# Nanobody variants against a DUF3240 domain-containing protein

The target is a DUF3240 domain-containing protein from Fusobacteriales: MYFMFLKIIDIDYKDDIFLALESVEIDKASYVEGNNLDSILRDEMPIFKGFFKTEEDKSKKVILITALVKEKKQIDDFINILKEADIDIENDDIIRVVAWKVDYIFDKIEKS

The starting nanobody, numbered sequentially along its chain: EVQLVESGGGLVQAGGSLRLSCVASGITKGNGRKAWYRQPPGNERDWVATIFLDYQKYADSVKGRFTVSRDNAKNTLYLQMNSLEPEDTATYYCWDRRSDIWGQGTLVTVSS

In silico complex, binder last:
Amino acid sequence: MYFMFLKIIDIDYKDDIFLALESVEIDKASYVEGNNLDSILRDEMPIFKGFFKTEEDKSKKVILITALVKEKKQIDDFINILKEADIDIENDDIIRVVAWKVDYIFDKIEKS
Amino acid sequence: EVQLVESGGGLVQAGGSLRLSCVASGITKGNGRKAWYRQPPGNERDWVATIFLDYQKYADSVKGRFTVSRDNAKNTLYLQMNSLEPEDTATYYCWDRRSDIWGQGTLVTVSS
């Protein structure tokens, strides 16, 4: 059992990411919308004012997803599905994922 | 330069079948997310089906009757519509995630 923390950096891919998660059966997930601190700091620092002017706030928003994942393979498959779908996660700043093994869980989940 | 062209619409009696096609030209080929939407007369555009790699998802109203598929060699998206009902009467649109464009639509009329 793994705890997965997934950040959607480019929220234009939100629906693609949700579909990919569903397709690998990572379905016990929750998400929140947040703000990208780096973008906020850039806007408040004068040296960046001329670089990114009147663009939409989309670059300032992120989506944070937490999920319990049965097997590490599901995370590997999720990453591969995004690559196969021509989502260039290796060269573009689209997602960030970390996961770690869980020592304790309280939940109503079916055992494999 | 990217274009989507739907075809295969027409008049069909209730219980009949139609197969819609959406041919893409330009740089839209690949495994990215594609979808069918429909707009009933006088109503808003509703989601019908999505294909994402080998993963397919359907609106509840069409599940079991409609099948989305694609042929990447022909750069074509299909919607097989079986057991058609008068409520399926609509203009059907294809949509491509990569280009974020819509086709012009193809009209489907289901008579009782």

All structures and binding effects described here come from computation, not from measurement.

1. The F52L variant is predicted to engage the target more strongly than its parent, the starting design. In CDR2, F52 lies against target L19, A20, I81 and A85, a hydrophobic patch spanning two helices. Leucine keeps only L19 and A20, while binder K57 gains packing against target E22. The smaller side chain may let the loop settle more comfortably. This variant becomes the parent.

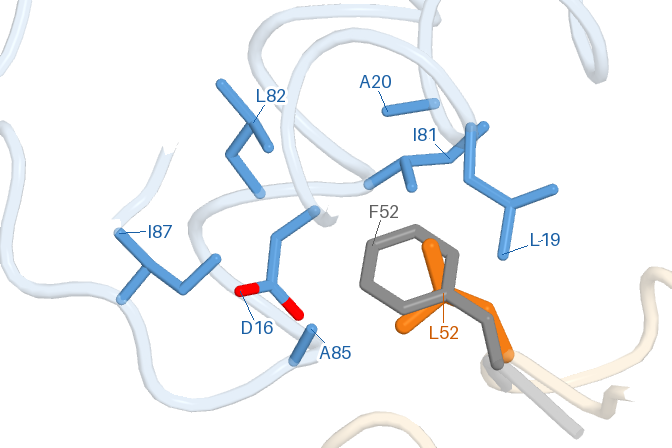
F52L beside target L19, A20, I81 and A85, with the old side chain gray, the new one orange and target residues blue. Each close-up shows one of several predicted models, with close polar atoms joined by dashes; the discussion ignores those that don't recur across predictions.

2. The G30I and L52I edits together are expected to leave the binder far less able to bind. In the parent, CDR1 residue G30 grazes target D86 and L52 rests on target L19 and A20. The variant cannot be placed reliably on the target, so there are no new contacts to read. Either edit could be responsible, and neither is kept.

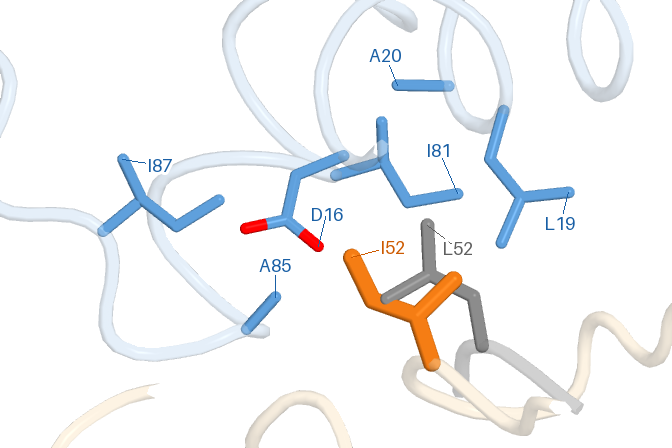
L52I among target L19, A20, I81 and A85.

3. The N31D edit lowers predicted affinity. In CDR1, N31 hydrogen-bonds to the backbone of target E84 and, through its own backbone, to target D86. Aspartate makes neither bond and only brushes target E84, A85 and D86. It has the shape of asparagine, but it lacks the amide donor and brings a negative charge toward two acidic residues, which probably explains the loss. N31 stays.

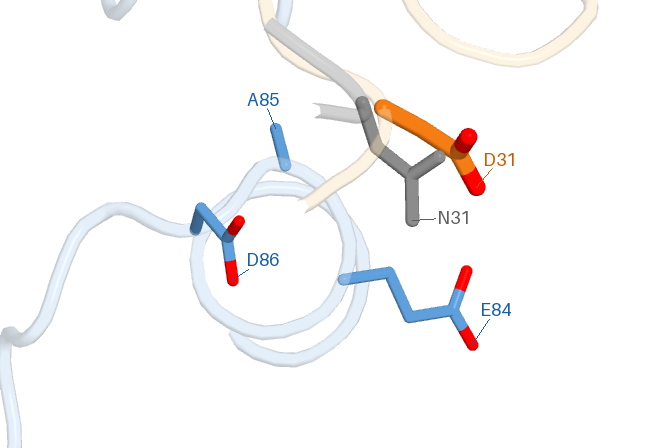
N31D next to target E84, A85 and D86.

4. The L53G variant binds more strongly than the parent in the model. L53, in CDR2, packs against target I81, E84 and A85, whereas glycine makes no lasting contact. Binder N31 also loses its bond to the target E84 backbone, but neighboring L52 now reaches target I81. Leucine at 53 may have been crowding the interface, so that removing it lets L52 seat better. L53G is carried forward.

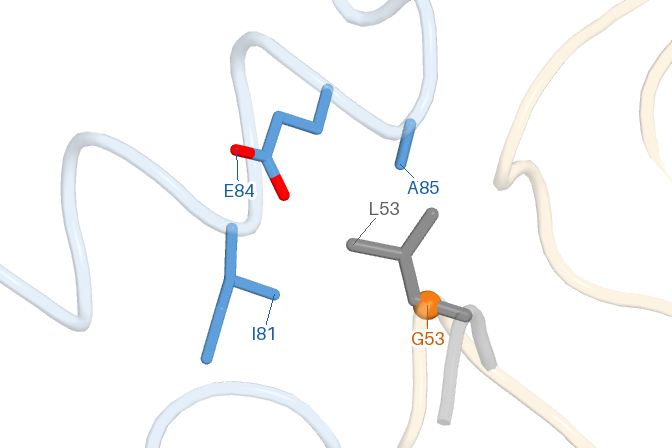
L53G opposite target I81, E84 and A85.

5. The R33Q variant is predicted to bind about as well as the parent. R33, in CDR1, forms a salt bridge with target D16 and leans on L19. Glutamine keeps the L19 contact and hydrogen-bonds to D16 and the D15 backbone. The pose shifts: binder G32 gains a backbone bond with target A85, while binder R97 and R98, in CDR3, lose salt bridges to target D16 and D86. A neutral donor evidently can serve here, but the parent is unchanged.

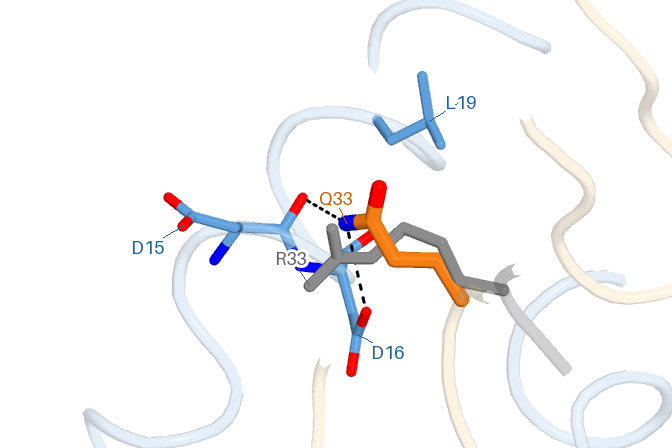
R33Q with target D15, D16 and L19.

6. The G32Y edit has little effect on computed affinity. G32, in CDR1, only skims target A85. Y32 bonds to it backbone to backbone, with no contribution from the ring. Binder N31 recovers its bonds to target E84 and D86, but binder R33 leaves target L19 and R98 loses its bridge to target D86. The changes appear to cancel, and G32 stays.

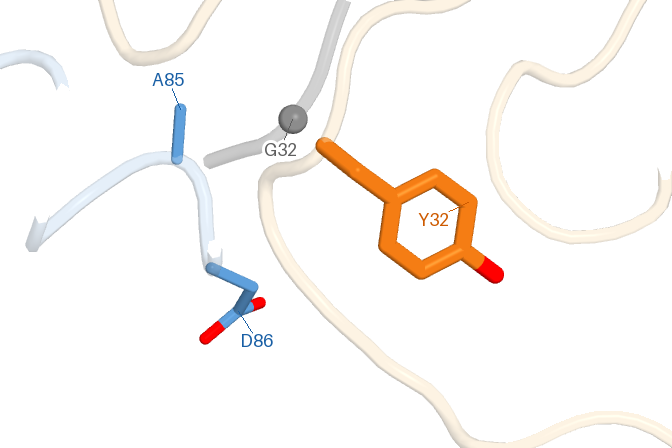
G32Y near target A85 and D86.

7. The variant with G32I and L52I is predicted to engage the target far less strongly than the parent. G32 has only a glancing contact with target A85, while L52 covers target L19, A20 and I81. After the edits, no dependable binding arrangement emerges. This also happened in the earlier L52I variant, so branching next to the backbone at 52 is suspect, although that edit is not tested alone. Both edits are dropped.

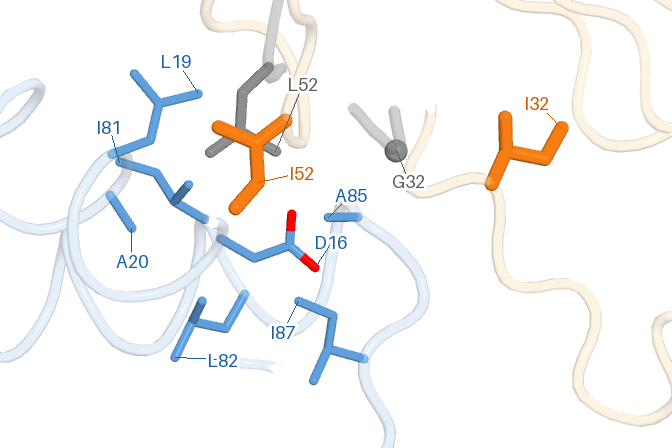
L52I and G32I, shown with target L19, A20, I81 and A85.

8. The N31Y variant is expected to be much less able to bind. N31 packs against target E84 in this parent, whereas tyrosine lies on target D86. Binder D54 ends up near the like charge of target E84, and binder R97 loses its bridge to target D16. Binder R33 and Y55 also lose packing on target L19 and E22, respectively. The large ring seems to displace the binder, with costs across the interface. It is not kept.

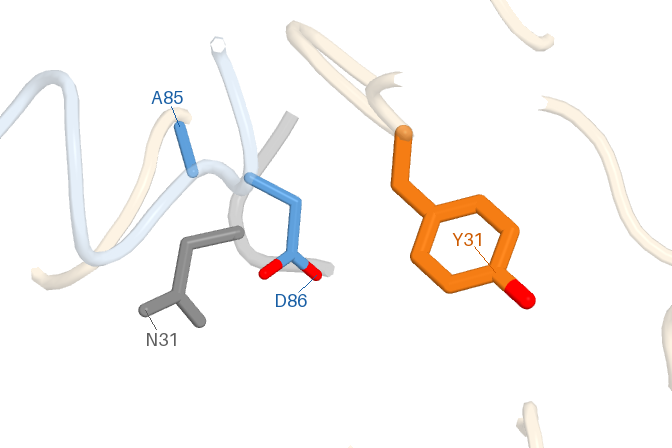
N31Y by target A85 and D86, with the old binder superimposed on the new pose.

9. The G30D and R33F edits sharply reduce predicted affinity. G30 has no stable contact, and aspartate there comes just within reach of target D86, another acid. Phenylalanine packs against target D15, D16 and L19 but cannot replace the R33 salt bridge to D16. Binder R98 also loses its bridge to target D86. Both edits plausibly suit this acidic surface poorly, though their effects cannot be separated. The parent stands.

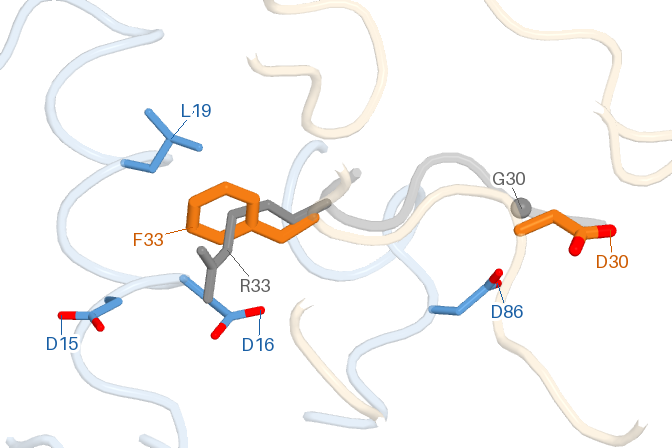
R33F and G30D with target D15, D16, L19 and D86.

10. The K29S variant is modelled as engaging the target more strongly than the parent. Despite its complementary charge, K29 in CDR1 hardly meets target D86. Serine packs against D86 and hydrogen-bonds both to it and to the target A85 backbone, while binder K57 gains contact with target L19. A short, well-placed hydroxyl apparently does more here than a long, mobile amine. This is the new parent.

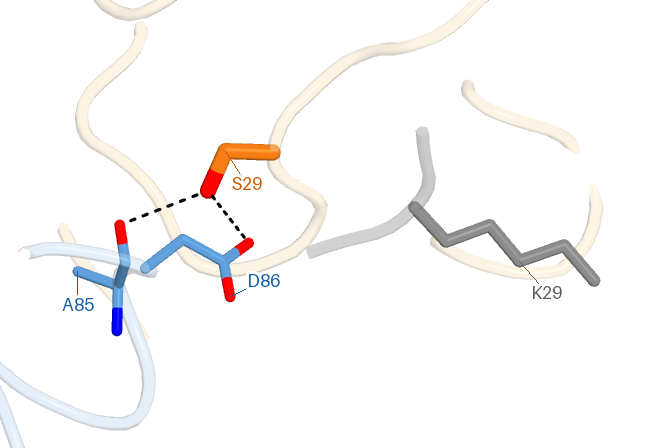
K29S beside target A85 and D86, with the old binder overlaid on the new pose.

11. The G32R variant is predicted to be less able to bind. Where glycine just brushes target A85, arginine packs on target D86 and bonds to its backbone, without forming a salt bridge. Binder N31 gains hydrogen bonds, but S29 loses its bond to target A85 and its packing on D86, and R33 comes off target L19. Arginine may be competing with S29 for the same spot. G32 is retained.

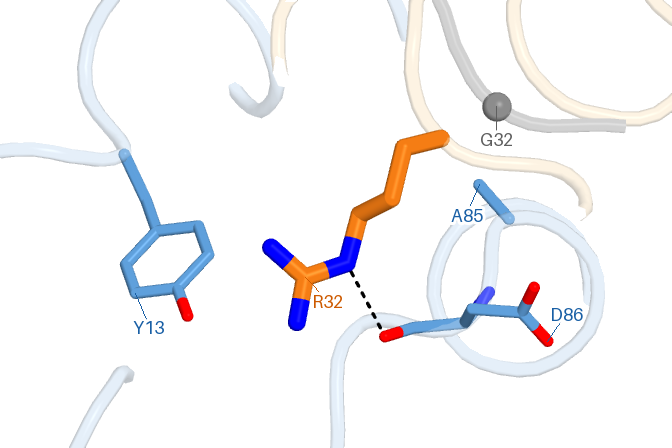
G32R with target Y13, A85 and D86.

12. The R33Y edit severely compromises predicted affinity. Like arginine, tyrosine packs against target D15 and L19, but it merely lies against D16, with no salt bridge or hydrogen bond. Binder K57 and R97 also lose packing on target L19 and D16, respectively. Since glutamine was tolerated, the likely requirement is a flexible side chain that can bond to D16, with charge being optional. The edit is discarded.

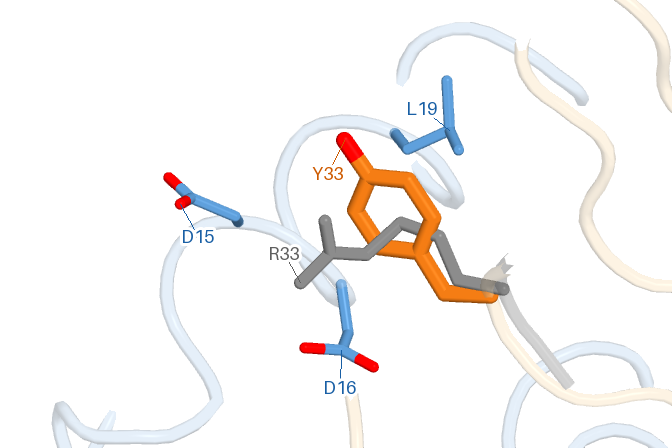
R33Y against target D15, D16 and L19.

13. The Y55W variant binds far less strongly than the parent in the model. Y55, in CDR2, lies along target L19, E22 and S23 and hydrogen-bonds to E22. Tryptophan covers the same residues without that bond. Binder S29 also loses part of its hold on target A85 and D86, and R33 leaves target L19. The missing hydroxyl and the added bulk may both matter. Y55 stays.

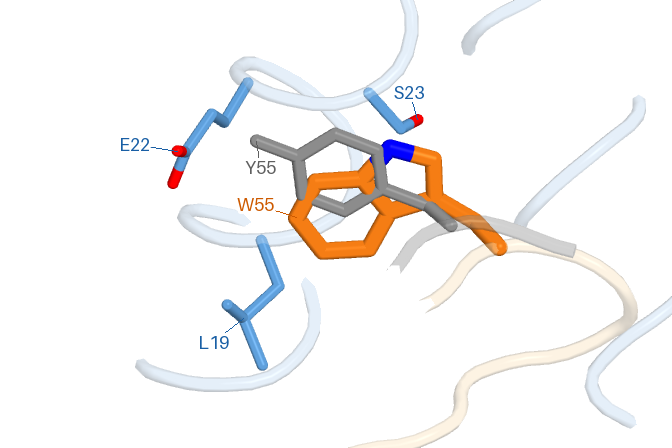
Y55W along target L19, E22 and S23.

14. The Y55I variant is expected to bind less well than the parent. Isoleucine keeps target S23 and reaches I81, but gives up L19 and E22, including the hydrogen bond. Binder S29 and R33 lose the same contacts as before, while N31 gains some around target E84 to D86. Both replacements lose the E22 bond, which suggests that hydrophobic packing alone is insufficient at 55. Tyrosine is again retained.

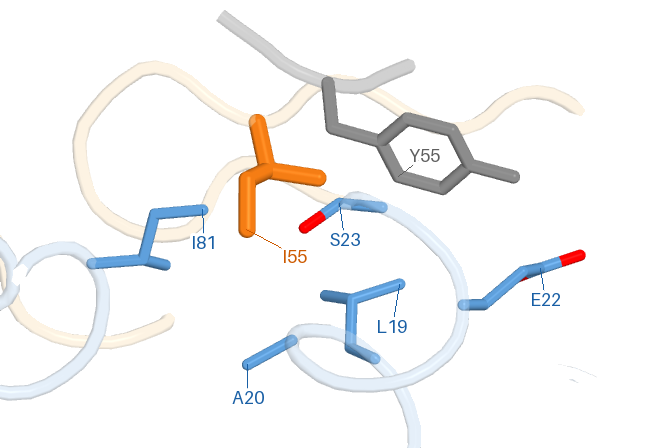
Y55I with target L19, A20, E22, S23 and I81.

15. The L52N edit causes a large drop in predicted affinity. Leucine sits on target L19, A20 and I81, whereas the asparagine variant has no trustworthy bound structure. The two side chains are similar in size and branching, so the probable cause is a polar amide facing a hydrophobic patch that offers it few hydrogen-bond partners. The parent keeps L52.

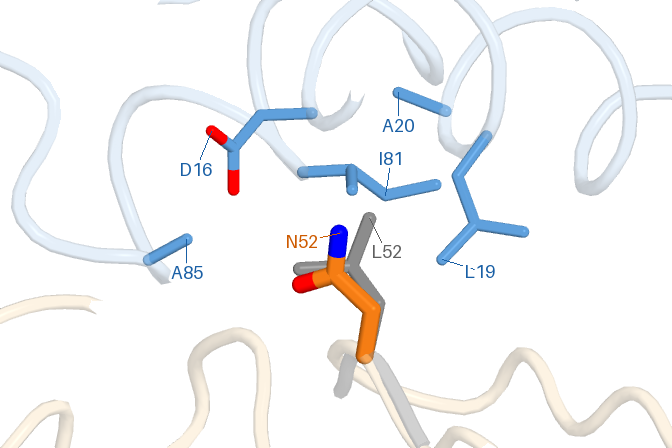
L52N near target L19, A20, I81 and A85, with the variant superimposed on the earlier design's pose.

16. The variant with R33Q and G53V is predicted to engage the target more strongly than the parent. Glutamine replaces the salt bridge to target D16 with a hydrogen bond and stays on L19. Valine packs on target E84 and A85, where glycine had no firm contact. Binder L52 lets go of target I81, but N31 regains its bond to the target E84 backbone, R97 bridges to target D15, and R98 bonds to the target D12 backbone. Valine may fill the space without leucine's apparent crowding. R33Q alone was neutral in an earlier parent, but G53V is not tested alone, so the gain belongs to the pair. Both are carried forward.

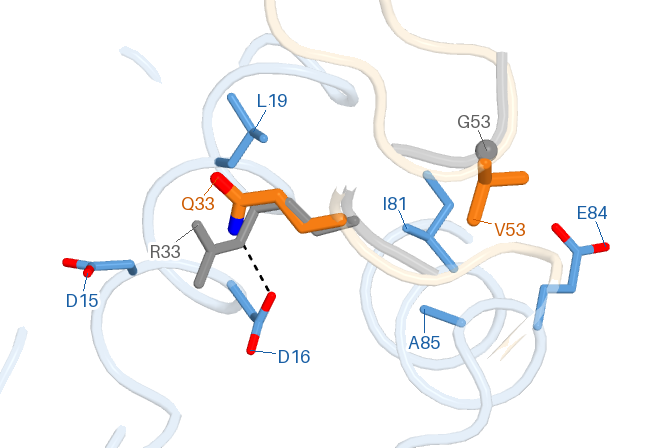
R33Q and G53V with target D15, D16, L19, I81, E84 and A85.

17. The N31D and Q33K edits are expected to leave the binder far less able to bind. Lysine forms a salt bridge with target D16 in place of glutamine's hydrogen bond and keeps the L19 contact. Aspartate loses the N31 bond to the target E84 backbone, and binder S29 loses its bonds to target A85 and D86. The binder's CDR3 arginines also rearrange their salt bridges. N31D was unfavorable on its own earlier, so this result says little about lysine. Neither edit is kept.

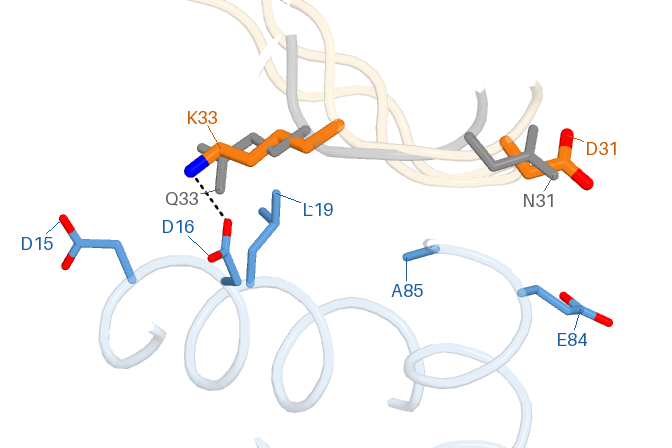
Q33K and N31D with target D15, D16, L19, E84 and A85.

18. The G32S edit leaves predicted affinity about the same. Serine, like glycine, makes only marginal contact with target A85. Binder S29 loses its bond to the A85 backbone, at no clear cost. The added hydroxyl finds no partner on the target, and the parent is unchanged.

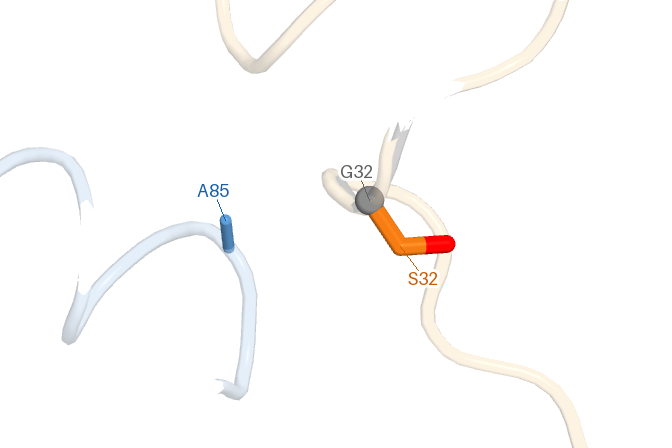
G32S next to target A85.

The best design overall is variant 16, which differs from the start by K29S, R33Q, F52L and L53V. It is predicted to bind far better than the starting nanobody, with a confidently modelled interface.

Its sequence is: EVQLVESGGGLVQAGGSLRLSCVASGITSGNGQKAWYRQPPGNERDWVATILVDYQKYADSVKGRFTVSRDNAKNTLYLQMNSLEPEDTATYYCWDRRSDIWGQGTLVTVSS

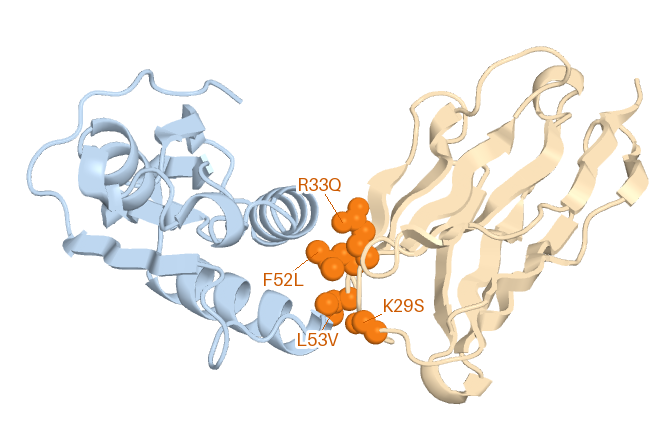
The final complex, with the target pale blue, the binder pale orange and the side chains that differ from the start as orange spheres.

The target presents a small hydrophobic patch bordered by acidic residues. At its center, the predictions favor leucine at binder position 52, resting on target L19 and A20. Phenylalanine does less well, and asparagine and both isoleucine-containing variants lose a reliable pose. Position 53 seems to prefer less bulk than leucine, with valine against target E84 and A85 in the best design. Position 55 favors tyrosine, which both packs along the target helix and bonds to E22, alongside a salt bridge from binder K57.

Around the acidic rim, the predictions favor well-placed hydrogen-bond donors: binder S29 for target A85 and D86, N31 for the target E84 backbone, and glutamine or arginine at 33 for target D16. Binder R97 and R98 supply salt bridges to target D12, D15 and D16, although they, like K57, are never varied. Position 32 can remain glycine, since no replacement helps.

The models argue against aspartate or tyrosine at 31, aromatic rings at 33, arginine at 32, and tryptophan or isoleucine at 55. Positive charge alone does not appear to be enough on this acidic surface, and a new contact can be outweighed by those it disturbs nearby.